Researcher: The target is the YCII-related domain protein from unclassified Syntrophaceae, and the binder is a nanobody. Residues are numbered sequentially along each chain.
Target sequence: MVIITSRYTKPLEVIDSLLAEHRAFLAEHYRQSKFIVSGPQNPRVGGAILATVGIDEAREIMKKDPFTVHGAAEYSFIEFTPGSHDPRFACFLK
Starting nanobody: EVQLVESGGGLVRAGGSLRLSCAASLRSPSIIILMMGWFRQDPGKEREFVAAILIGTGGTSYPDSVKGRFTISKDNARNAVYLQMNNLKPEDTAVYYCAVDVLYTDPLEFYEYWGQGTQVTVSS

Modelled complex:
């Protein structure tokens, strides 16, 4: 399981101009059950994604993000093994 | 828009079984079902999580109170889920609500829709 964080490297006006493409990218990976949750950081300096996949696959996936393609964000990856969880979360672990 | 139809509730003696059904009707091809599940509620109590299934993988979730007795399953062709409830106890008496989490793809938005509920009554 991977925590993916980003930092925007371009002004928010550029980020906002890419949101429609970025959201289509997110929708595809939600459809495949590869992304669990995503959203902007607070304050809005980047975003975060929780992914079900391993770190190598997460890196390959994020190369296709419109923010990456347009040089608008840099990504960091934290792979971890889920040790304990809320019972409602079990469906993402199997 | 999404419409949910629940069925299969009723009256059963303790130790008995029931099978609940929930079918989702989608009015747009741009709506993707991500997850379906069941919640239950007695009057005057808070709504309790019962079961969920992730449509994309078939992964399931249950609280300890029903684990091993209840089984959720899916039929993707019918956009339907089923709850097989075995070894029913009087404390399982409640209104059971189907819920669905959907993704709209343009714009990207998440919504949760609820059924109207079906009564399950377990007598001693």
């Amino acid at each position: 399981m991977v925590i993916i964080t980003s930092r925007y490297t371009k002004p928010l006006e550029v980020i906002d101009s890419l949101l429609a493409e970025h959201r289509a990218f997110l929708a595809e990976h939600y459809r495949q059950s590869k992304f669990i949750v995503s959203g902007p950081q607070n304050p809005r300096v980047g975003g975060a994604i929780l992914a079900t996949v391993g770190i190598d696959e997460a890196r390959e996936i994020m190369k296709k993000d419109p923010f990456t393609v347009h040089g608008a964000a840099e990504y960091s990856f934290i792979e971890f093994t889920p040790g304990s969880h809320d019972p409602r979360f079990a469906c993402f672990l199997k | 828009e999404v419409q949910l139809v629940e069925s299969g509730g009723g009256l059963v003696r303790a130790g008995g079984s029931l099978r609940l059904s929930c079918a989702a009707s989608l009015r747009s091809p741009s709506i993707i079902i991500l997850m379906m599940g069941w919640f239950r509620q007695d009057p005057g109590k808070e709504r309790e999580f019962v079961a969920a299934i992730l449509i994309g993988t078939g992964g399931t979730s249950y609280p300890d109170s029903v684990k091993g007795r209840f089984t959720i399953s899916k039929d993707n062709a019918r956009n339907a889920v089923y709850l097989q409830m075995n070894n029913l106890k009087p404390e399982d008496t409640a209104v059971y609500y189907c819920a669905v989490d959907v993704l709209y793809t343009d714009p990207l938005e998440f919504y949760e829709y609820w059924g109207q509920g079906t009564q399950v009554t377990v007598s001693s």
No lab measurement stands behind any of this: the structures are computed, and each effect is called from how a structure prediction model rates the interface. The first candidate is Met35Leu/Gly59Asn, one mutation in CDR1 and one in CDR2. How does it compare with the starting design?

Modeller: It ranks level, so the starting design remains the current lead. Met35 lies against the target's Phe92, whereas Leu35 only grazes Cys91. Gly59 just brushes Cys91. Asn59 sits against Cys91 and Lys94, and its side chain hydrogen-bonds to the backbone of Cys91. The binder's Leu103 also picks up Tyr30. One reading is that the contact gained at 59 offsets the one lost at 35, but the pair can't separate them.

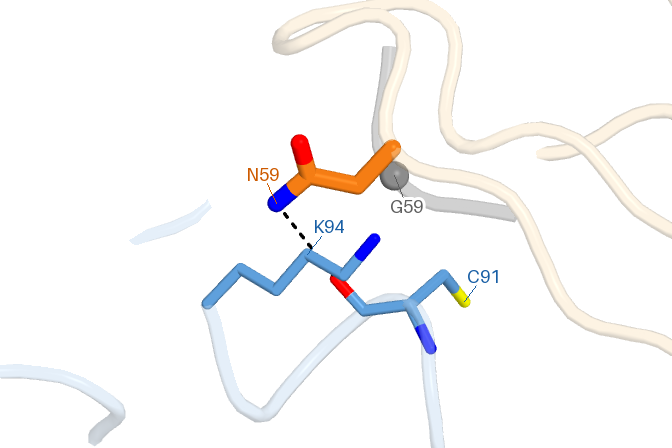
Close-up of Gly59Asn, with the old side chain in gray, the new one in orange and the target's Cys91 and Lys94 in blue. Throughout, dashed lines are the polar contacts of just the one model drawn; a bond that most other predictions lack is treated as absent in the text.

Researcher: Next is Leu103Arg, in CDR3. Leu103 rests on the target's Ala27. What does arginine do there?

Modeller: It is predicted to bind far more weakly, and the current lead stays. The model can't settle on a reliable placement for this variant, so no new contacts can be read from it. Leucine suits a small nonpolar partner such as Ala27. Arginine brings a positive charge to a surface that already carries the target's Arg31, which probably makes the swap unfavorable.

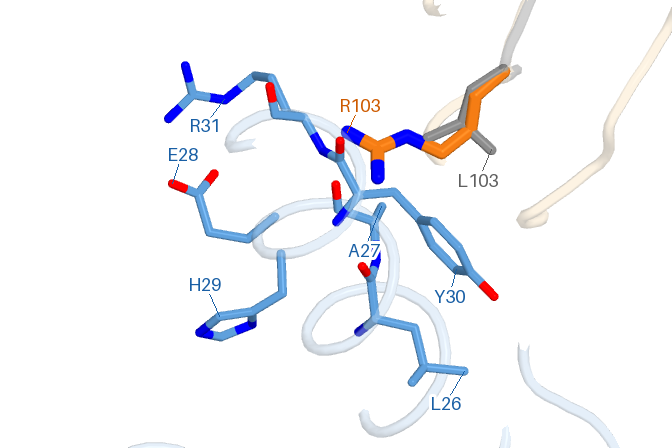
Leu103Arg laid onto the earlier design's pose, near the target's Ala27, Tyr30 and Arg31.

Researcher: Ile55Arg is in CDR2. What does that position do, and what changes?

Modeller: The modelled interaction is essentially unchanged, and the lead is kept. Neither Ile55 nor Arg55 holds a lasting contact with the target, which probably explains why even a switch from nonpolar to charged matters so little. Around it, the binder's Leu34 gains Tyr30 while Leu54 lets go of Ser33.

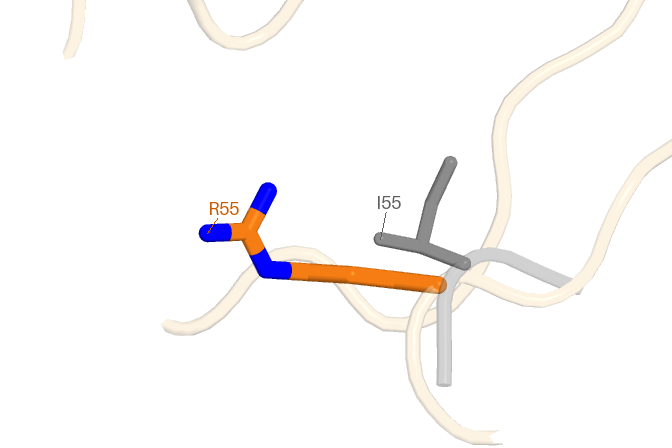
Close-up of Ile55Arg, where no target residue is near enough to be drawn.

Researcher: Leu34Ile, in CDR1, exchanges one nonpolar side chain for another of the same size. Leu34 only skims the target's Tyr30. Does the swap matter?

Modeller: No clear difference is predicted, and the current lead holds its place. Ile34 sits more firmly against Tyr30, and the binder's Leu103 reaches that tyrosine too. Both residues offer similar greasy surface to an aromatic ring, so a tie is plausible, though the extra contacts might have suggested more.

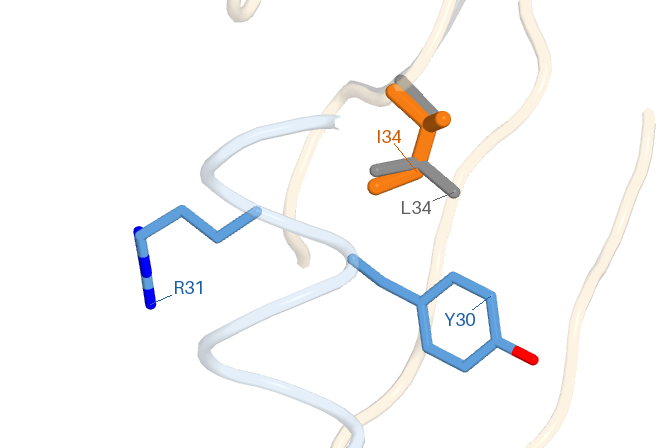
Close-up of Leu34Ile beside the target's Tyr30 and Arg31.

Researcher: Now Gly59Asn by itself, without the change at 35. How does it rank?

Modeller: Level with the lead, which is again retained. Asn59 forms the side-chain hydrogen bond to the backbone of Cys91 and rests against that residue, where Gly59 has only a light touch. The new contact is real in the model, yet it brings no predicted gain here. The contacts don't say why.

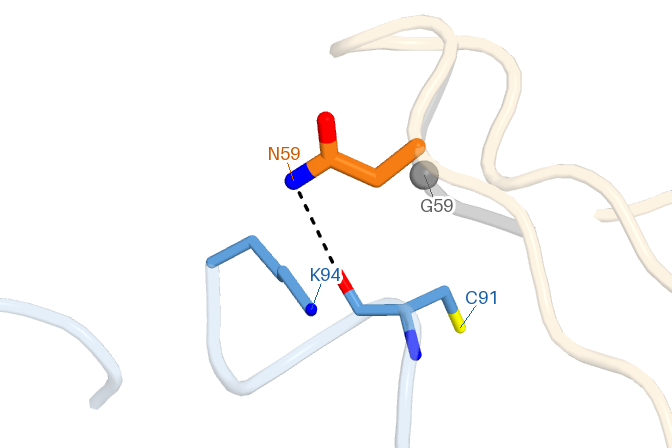
Close-up of Gly59Asn alone, with the target's Cys91 and Lys94.

Researcher: The next candidate is Ile32Leu/Leu103Val, pairing CDR1 with CDR3. Both mutations keep the side chains nonpolar. What is the effect?

Modeller: The pair is expected to reduce affinity, so the lead doesn't change. Leu32 stays against the target's Arg31, just as Ile32 does. Val103, however, loses the steady contact that Leu103 has with Ala27. The binder's Leu34 gains Tyr30 and Thr105 gains Ala27, but that isn't enough. Valine is shorter than leucine and may simply fail to reach, although the pair doesn't prove that position 103 is responsible.

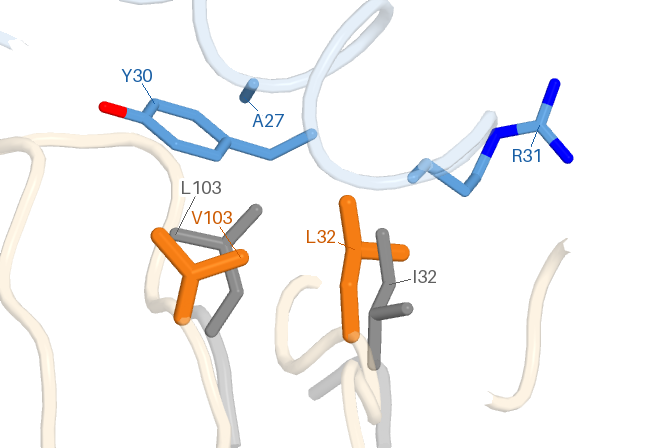
Close-up of Ile32Leu/Leu103Val around the target's Ala27, Tyr30 and Arg31.

Researcher: Gly56Ala adds a single methyl group in CDR2. Gly56 has only a marginal contact with the target's Ser33. What follows?

Modeller: The candidate ranks better and becomes the current lead. Ala56 now lies against the target's Gln32, while the binder's Leu54 gives up Ser33 but keeps Cys91 and Phe92. The likely benefit is modest: glycine has no side chain to offer, and alanine supplies a small nonpolar surface without much bulk.

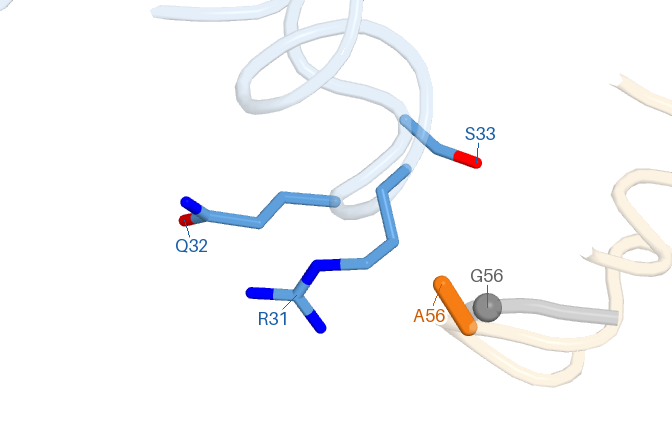
Close-up of Gly56Ala with the target's Arg31, Gln32 and Ser33.

Researcher: On that lead, Ile55Lys/Gly59Asn changes two CDR2 positions. How does the pair do?

Modeller: A predicted gain, and the pair is carried forward. Lys55 has no lasting contact with the target, as was true of Ile55. Asn59 replaces a faint touch with contacts to Cys91 and Lys94, plus its side-chain hydrogen bond to the backbone of Cys91. The binder's Ser61 also settles against Cys91, while the backbone-to-backbone hydrogen bond between Thr60 and Cys91 disappears. Asparagine's polar side chain suits an exposed backbone, but the credit can't be assigned: Gly59Asn alone was neutral on the earlier lead, and Ile55Lys hasn't been isolated.

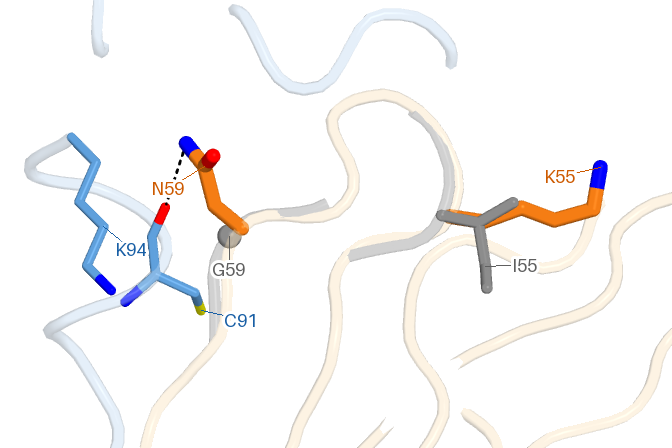
Close-up of Ile55Lys/Gly59Asn, with the target's Cys91 and Lys94.

Researcher: Ala56Trp puts a large aromatic group where the alanine meets Gln32. Does more surface help?

Modeller: The modelled interaction gets weaker, and the current lead stands. Trp56 touches both Arg31 and Gln32 on the target, one residue more than Ala56 does. More contact evidently isn't the same as a better fit. The probable cost is size, with a bulky ring system occupying a place that suits a small side chain.

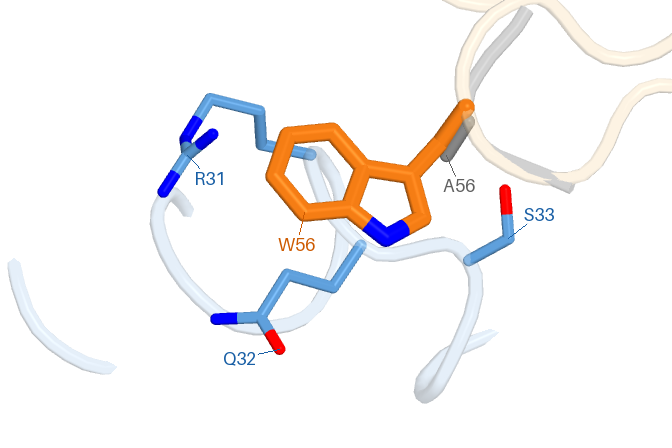
Close-up of Ala56Trp beside the target's Arg31, Gln32 and Ser33.

Researcher: Pro107Asp/Phe110Ile changes two CDR3 positions. Phe110 lies against the target's Tyr30, and Pro107 has no steady partner. What is the result?

Modeller: A large predicted loss, leaving the lead as it was. Asp107 finds no steady partner either, and Ile110 no longer holds on to Tyr30. Losing an aromatic partner for that tyrosine is a reasonable suspect, but with two mutations together the blame stays open.

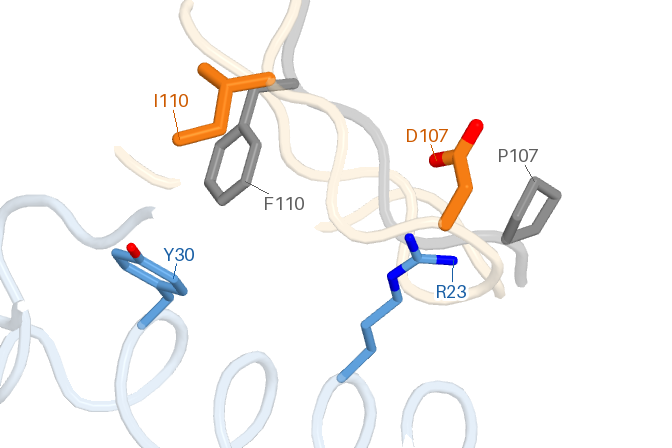
Close-up of Pro107Asp/Phe110Ile near the target's Arg23 and Tyr30.

Researcher: Then Phe110Ile alone, with Pro107 restored. Where does it land?

Modeller: It ranks worse, though not as badly as the pair, and the lead is kept. Ile110 still rests against Tyr30 this time. The contact survives, but isoleucine has no aromatic ring to set against the tyrosine's, which may account for the loss. The comparison also suggests that Asp107 adds harm of its own when Ile110 is present, for which the contacts show no cause.

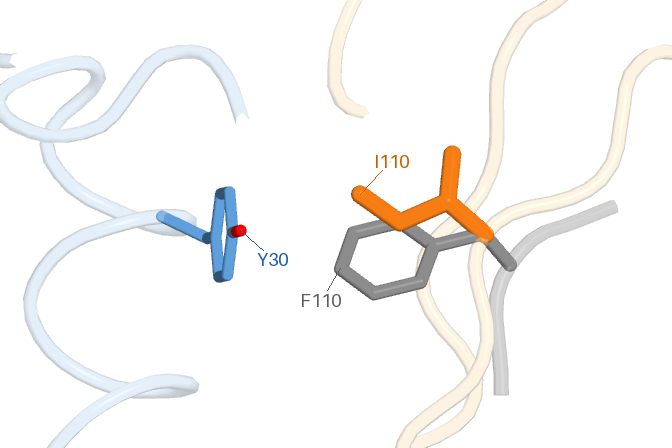
Close-up of Phe110Ile against the target's Tyr30.

Researcher: Leu54Arg/Phe110Val joins a CDR2 mutation to one in CDR3. In the lead, Leu54 sits against the target's Cys91 and Phe92. What happens?

Modeller: Affinity is expected to fall sharply, and the lead is unchanged. The variant has no trustworthy modelled placement, so its contacts can't be described. Arg54 would put a charge where a nonpolar side chain meets Cys91 and Phe92, and Val110 would remove the ring facing Tyr30. Either could plausibly hurt, and this candidate can't tell them apart.

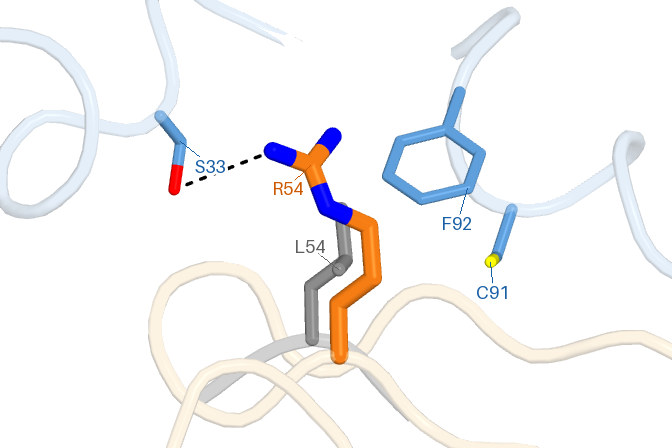
Close-up of Leu54Arg with the target's Ser33, Cys91 and Phe92.

Researcher: Thr57Ile, also in CDR2, makes a polar residue nonpolar. Thr57 touches Gln32 and Ser33 only lightly. Does it matter?

Modeller: The prediction is a draw, so the lead stays put. Ile57 rests more fully on the target's Ser33, and the side chain of Asn59 adds a hydrogen bond to the backbone of Lys94. Neither gain lifts the ranking. Perhaps greasy surface against a polar serine is worth little, but the contacts alone don't settle it.

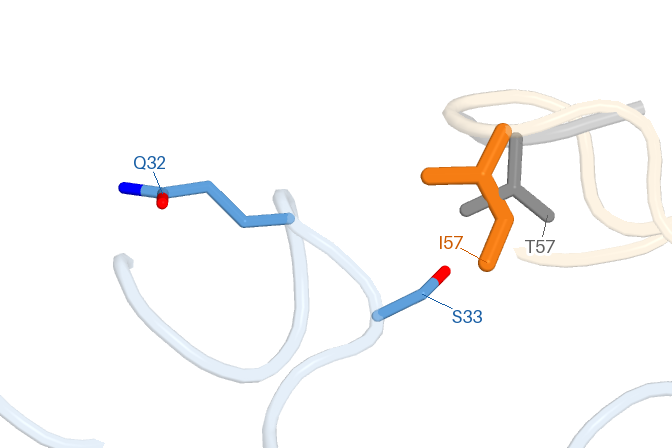
Close-up of Thr57Ile with the target's Gln32 and Ser33.

Researcher: Ser61Thr, at the far end of CDR2, keeps the hydroxyl and adds a methyl. Ser61 hydrogen-bonds through its side chain to the backbone of Arg88 and Cys91, and lies against both. Is threonine equivalent?

Modeller: Not in the predictions: it ranks far worse, and the lead remains. No dependable placement emerges, so the fate of those hydrogen bonds is unknown. Since threonine can also hydrogen-bond, the added bulk is the likelier problem, which would point to a tight fit around this serine.

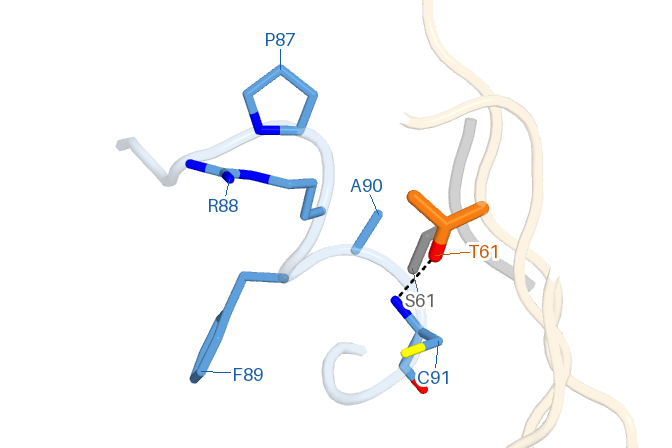
Close-up of Ser61Thr near the target's Arg88, Ala90 and Cys91.

Researcher: Ala56Asp/Asn59Ile changes two CDR2 contacts at once, one to a charged residue and one to a nonpolar residue. What is the outcome?

Modeller: The candidate is predicted to bind much more weakly, so the current lead carries on. Its placement is too uncertain to list contacts. In the lead, Ala56 meets Gln32, and Asn59 hydrogen-bonds to the backbone of Cys91 while touching Cys91 and Lys94. Isoleucine's side chain can't form any hydrogen bond, which may contribute, but the part played by Asp56 is unresolved.

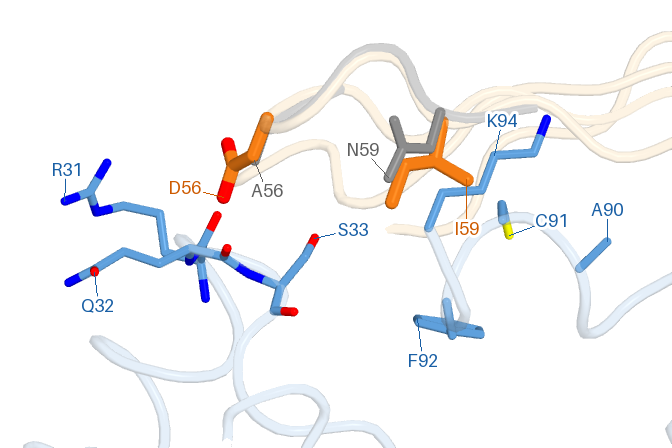
Ala56Asp/Asn59Ile laid onto the earlier design's pose, near the target's Gln32, Cys91 and Lys94.

Researcher: Leu54Ile is a subtle one: same atoms, same nonpolar character, different branching. What does the model make of it?

Modeller: A large predicted loss, and the lead is retained. There is no reliable pose to show how Ile54 would sit. Leu54 rests against the target's Cys91 and Phe92, and as greasiness and size are nearly identical, side-chain shape is the natural suspect. Position 54 appears to be exacting.

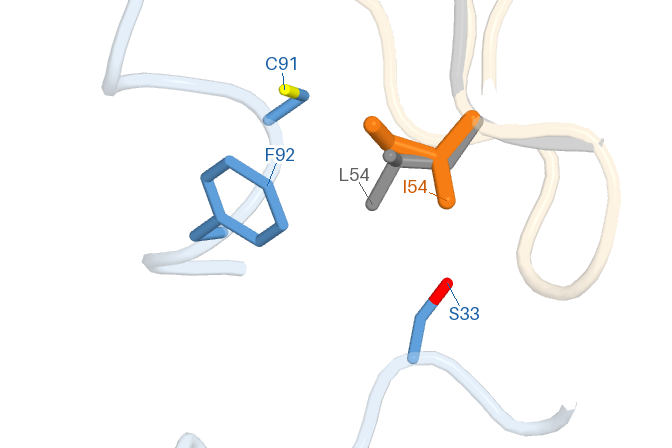
Leu54Ile laid onto the earlier design's pose, with the target's Ser33, Cys91 and Phe92.

Researcher: Asn59Tyr keeps a polar group but adds an aromatic ring. Can position 59 take it?

Modeller: It is expected to reduce affinity greatly, and the lead doesn't move. The modelled placement is unreliable, so whether Tyr59 keeps any of asparagine's contacts with Cys91 and Lys94 can't be said. Tyrosine is still able to hydrogen-bond, so its much greater size is the more likely obstacle.

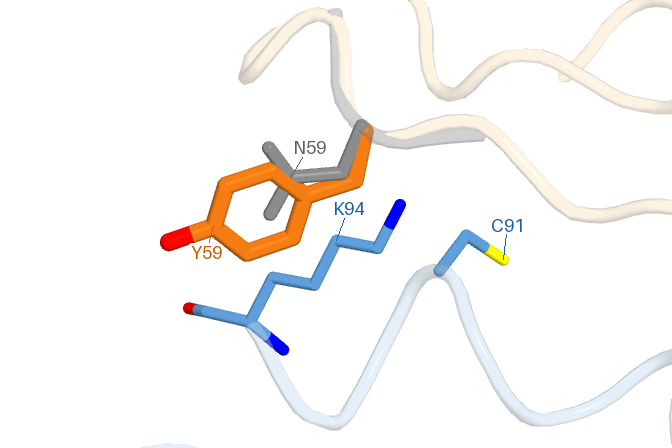
Asn59Tyr laid onto the earlier design's pose, near the target's Cys91 and Lys94.

Researcher: Met35Arg returns to CDR1, where methionine lies against the target's Phe92. What does a positive charge do?

Modeller: The modelled interaction gets far weaker, and the current lead survives. Again the pose is too uncertain to read. Methionine offers Phe92 a flexible, nonpolar side chain. Arginine offers a charge instead, with the target's own Arg88 close by, so poor matching and repulsion are both plausible.

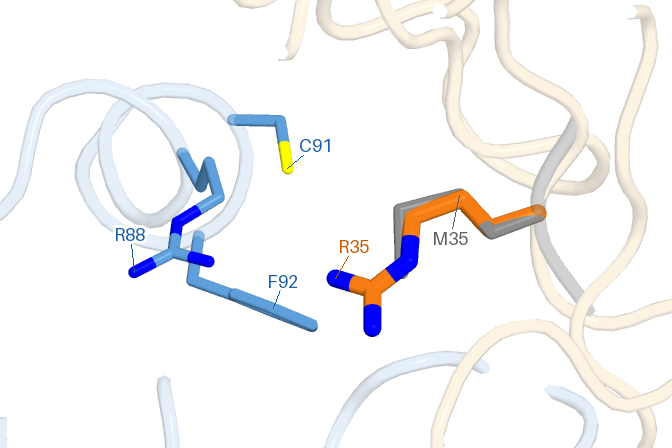
Met35Arg laid onto the earlier design's pose, with the target's Arg88, Cys91 and Phe92.

Researcher: Leu108Phe is in CDR3. Leu108 lies across the target's Arg23, Leu26 and Ala27. What does the ring change?

Modeller: It is predicted to bind more tightly and takes over as the current lead. Phe108 covers the same three target residues, and the binder's Leu34 and Leu103 both now meet Tyr30. A broader, aromatic side chain probably fills this nonpolar patch better than leucine.

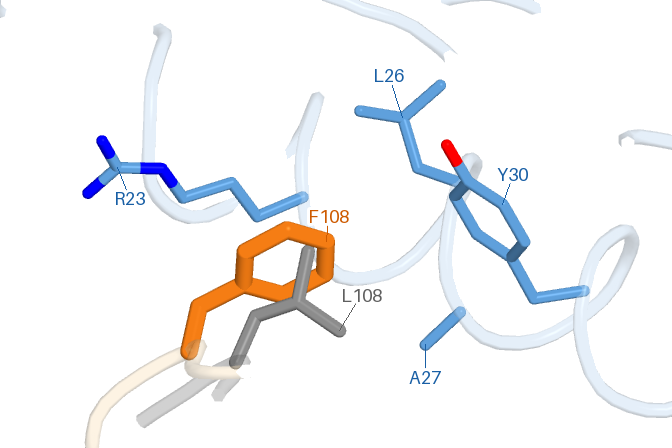
Close-up of Leu108Phe over the target's Arg23, Leu26, Ala27 and Tyr30.

Researcher: Which design is best overall, and what does it teach about this target?

Modeller: The best is this last lead, which differs from the start by Ile55Lys, Gly56Ala, Gly59Asn and Leu108Phe. It ranks far better than the starting design, and its interface is modelled with confidence, though real binding remains untested.
Final nanobody: EVQLVESGGGLVRAGGSLRLSCAASLRSPSIIILMMGWFRQDPGKEREFVAAILKATGNTSYPDSVKGRFTISKDNARNAVYLQMNNLKPEDTAVYYCAVDVLYTDPFEFYEYWGQGTQVTVSS

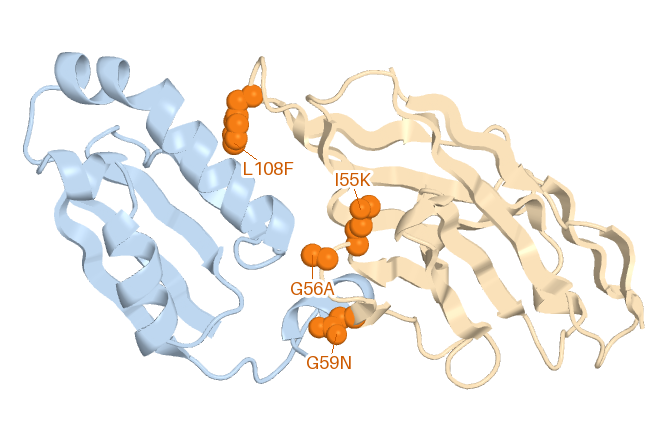
The whole final complex, with the target in pale blue, the nanobody in pale orange and the changed side chains as orange spheres.

Researcher: So what does this target want from a binder?

Modeller: The predictions favor a nonpolar CDR3 surface over the target's helix. Phe108 covers Arg23, Leu26 and Ala27 better than leucine does. Leu103 suits Ala27 and Tyr30; arginine there looks very costly, and valine appears only in a losing pair. Phe110 should stay aromatic against Tyr30.

CDR2 calls for precision. Leu54 meets Cys91 and Phe92, and even isoleucine is strongly disfavored. Ser61 hydrogen-bonds to the backbone of Arg88 and Cys91, with no apparent room for threonine. Position 56 favors a small alanine over both glycine and tryptophan. Asn59 reaches the Cys91 backbone and Lys94, and tyrosine is a poor substitute, but the gain that came with asparagine was shared with Lys55. Position 55 itself touches nothing steadily.

In CDR1, Met35 belongs against Phe92; leucine was tolerated alongside Gly59Asn, while arginine was not. Leucine and isoleucine do equally well at 34, near Tyr30. Ile32 against Arg31, and Phe49 of the framework against Arg88, complete the contacts, though neither has been tested alone.

What to avoid, then, is positive charge at 35 and 103, extra bulk at 56, 59 and 61, and the assumption that more contacts must mean tighter predicted binding.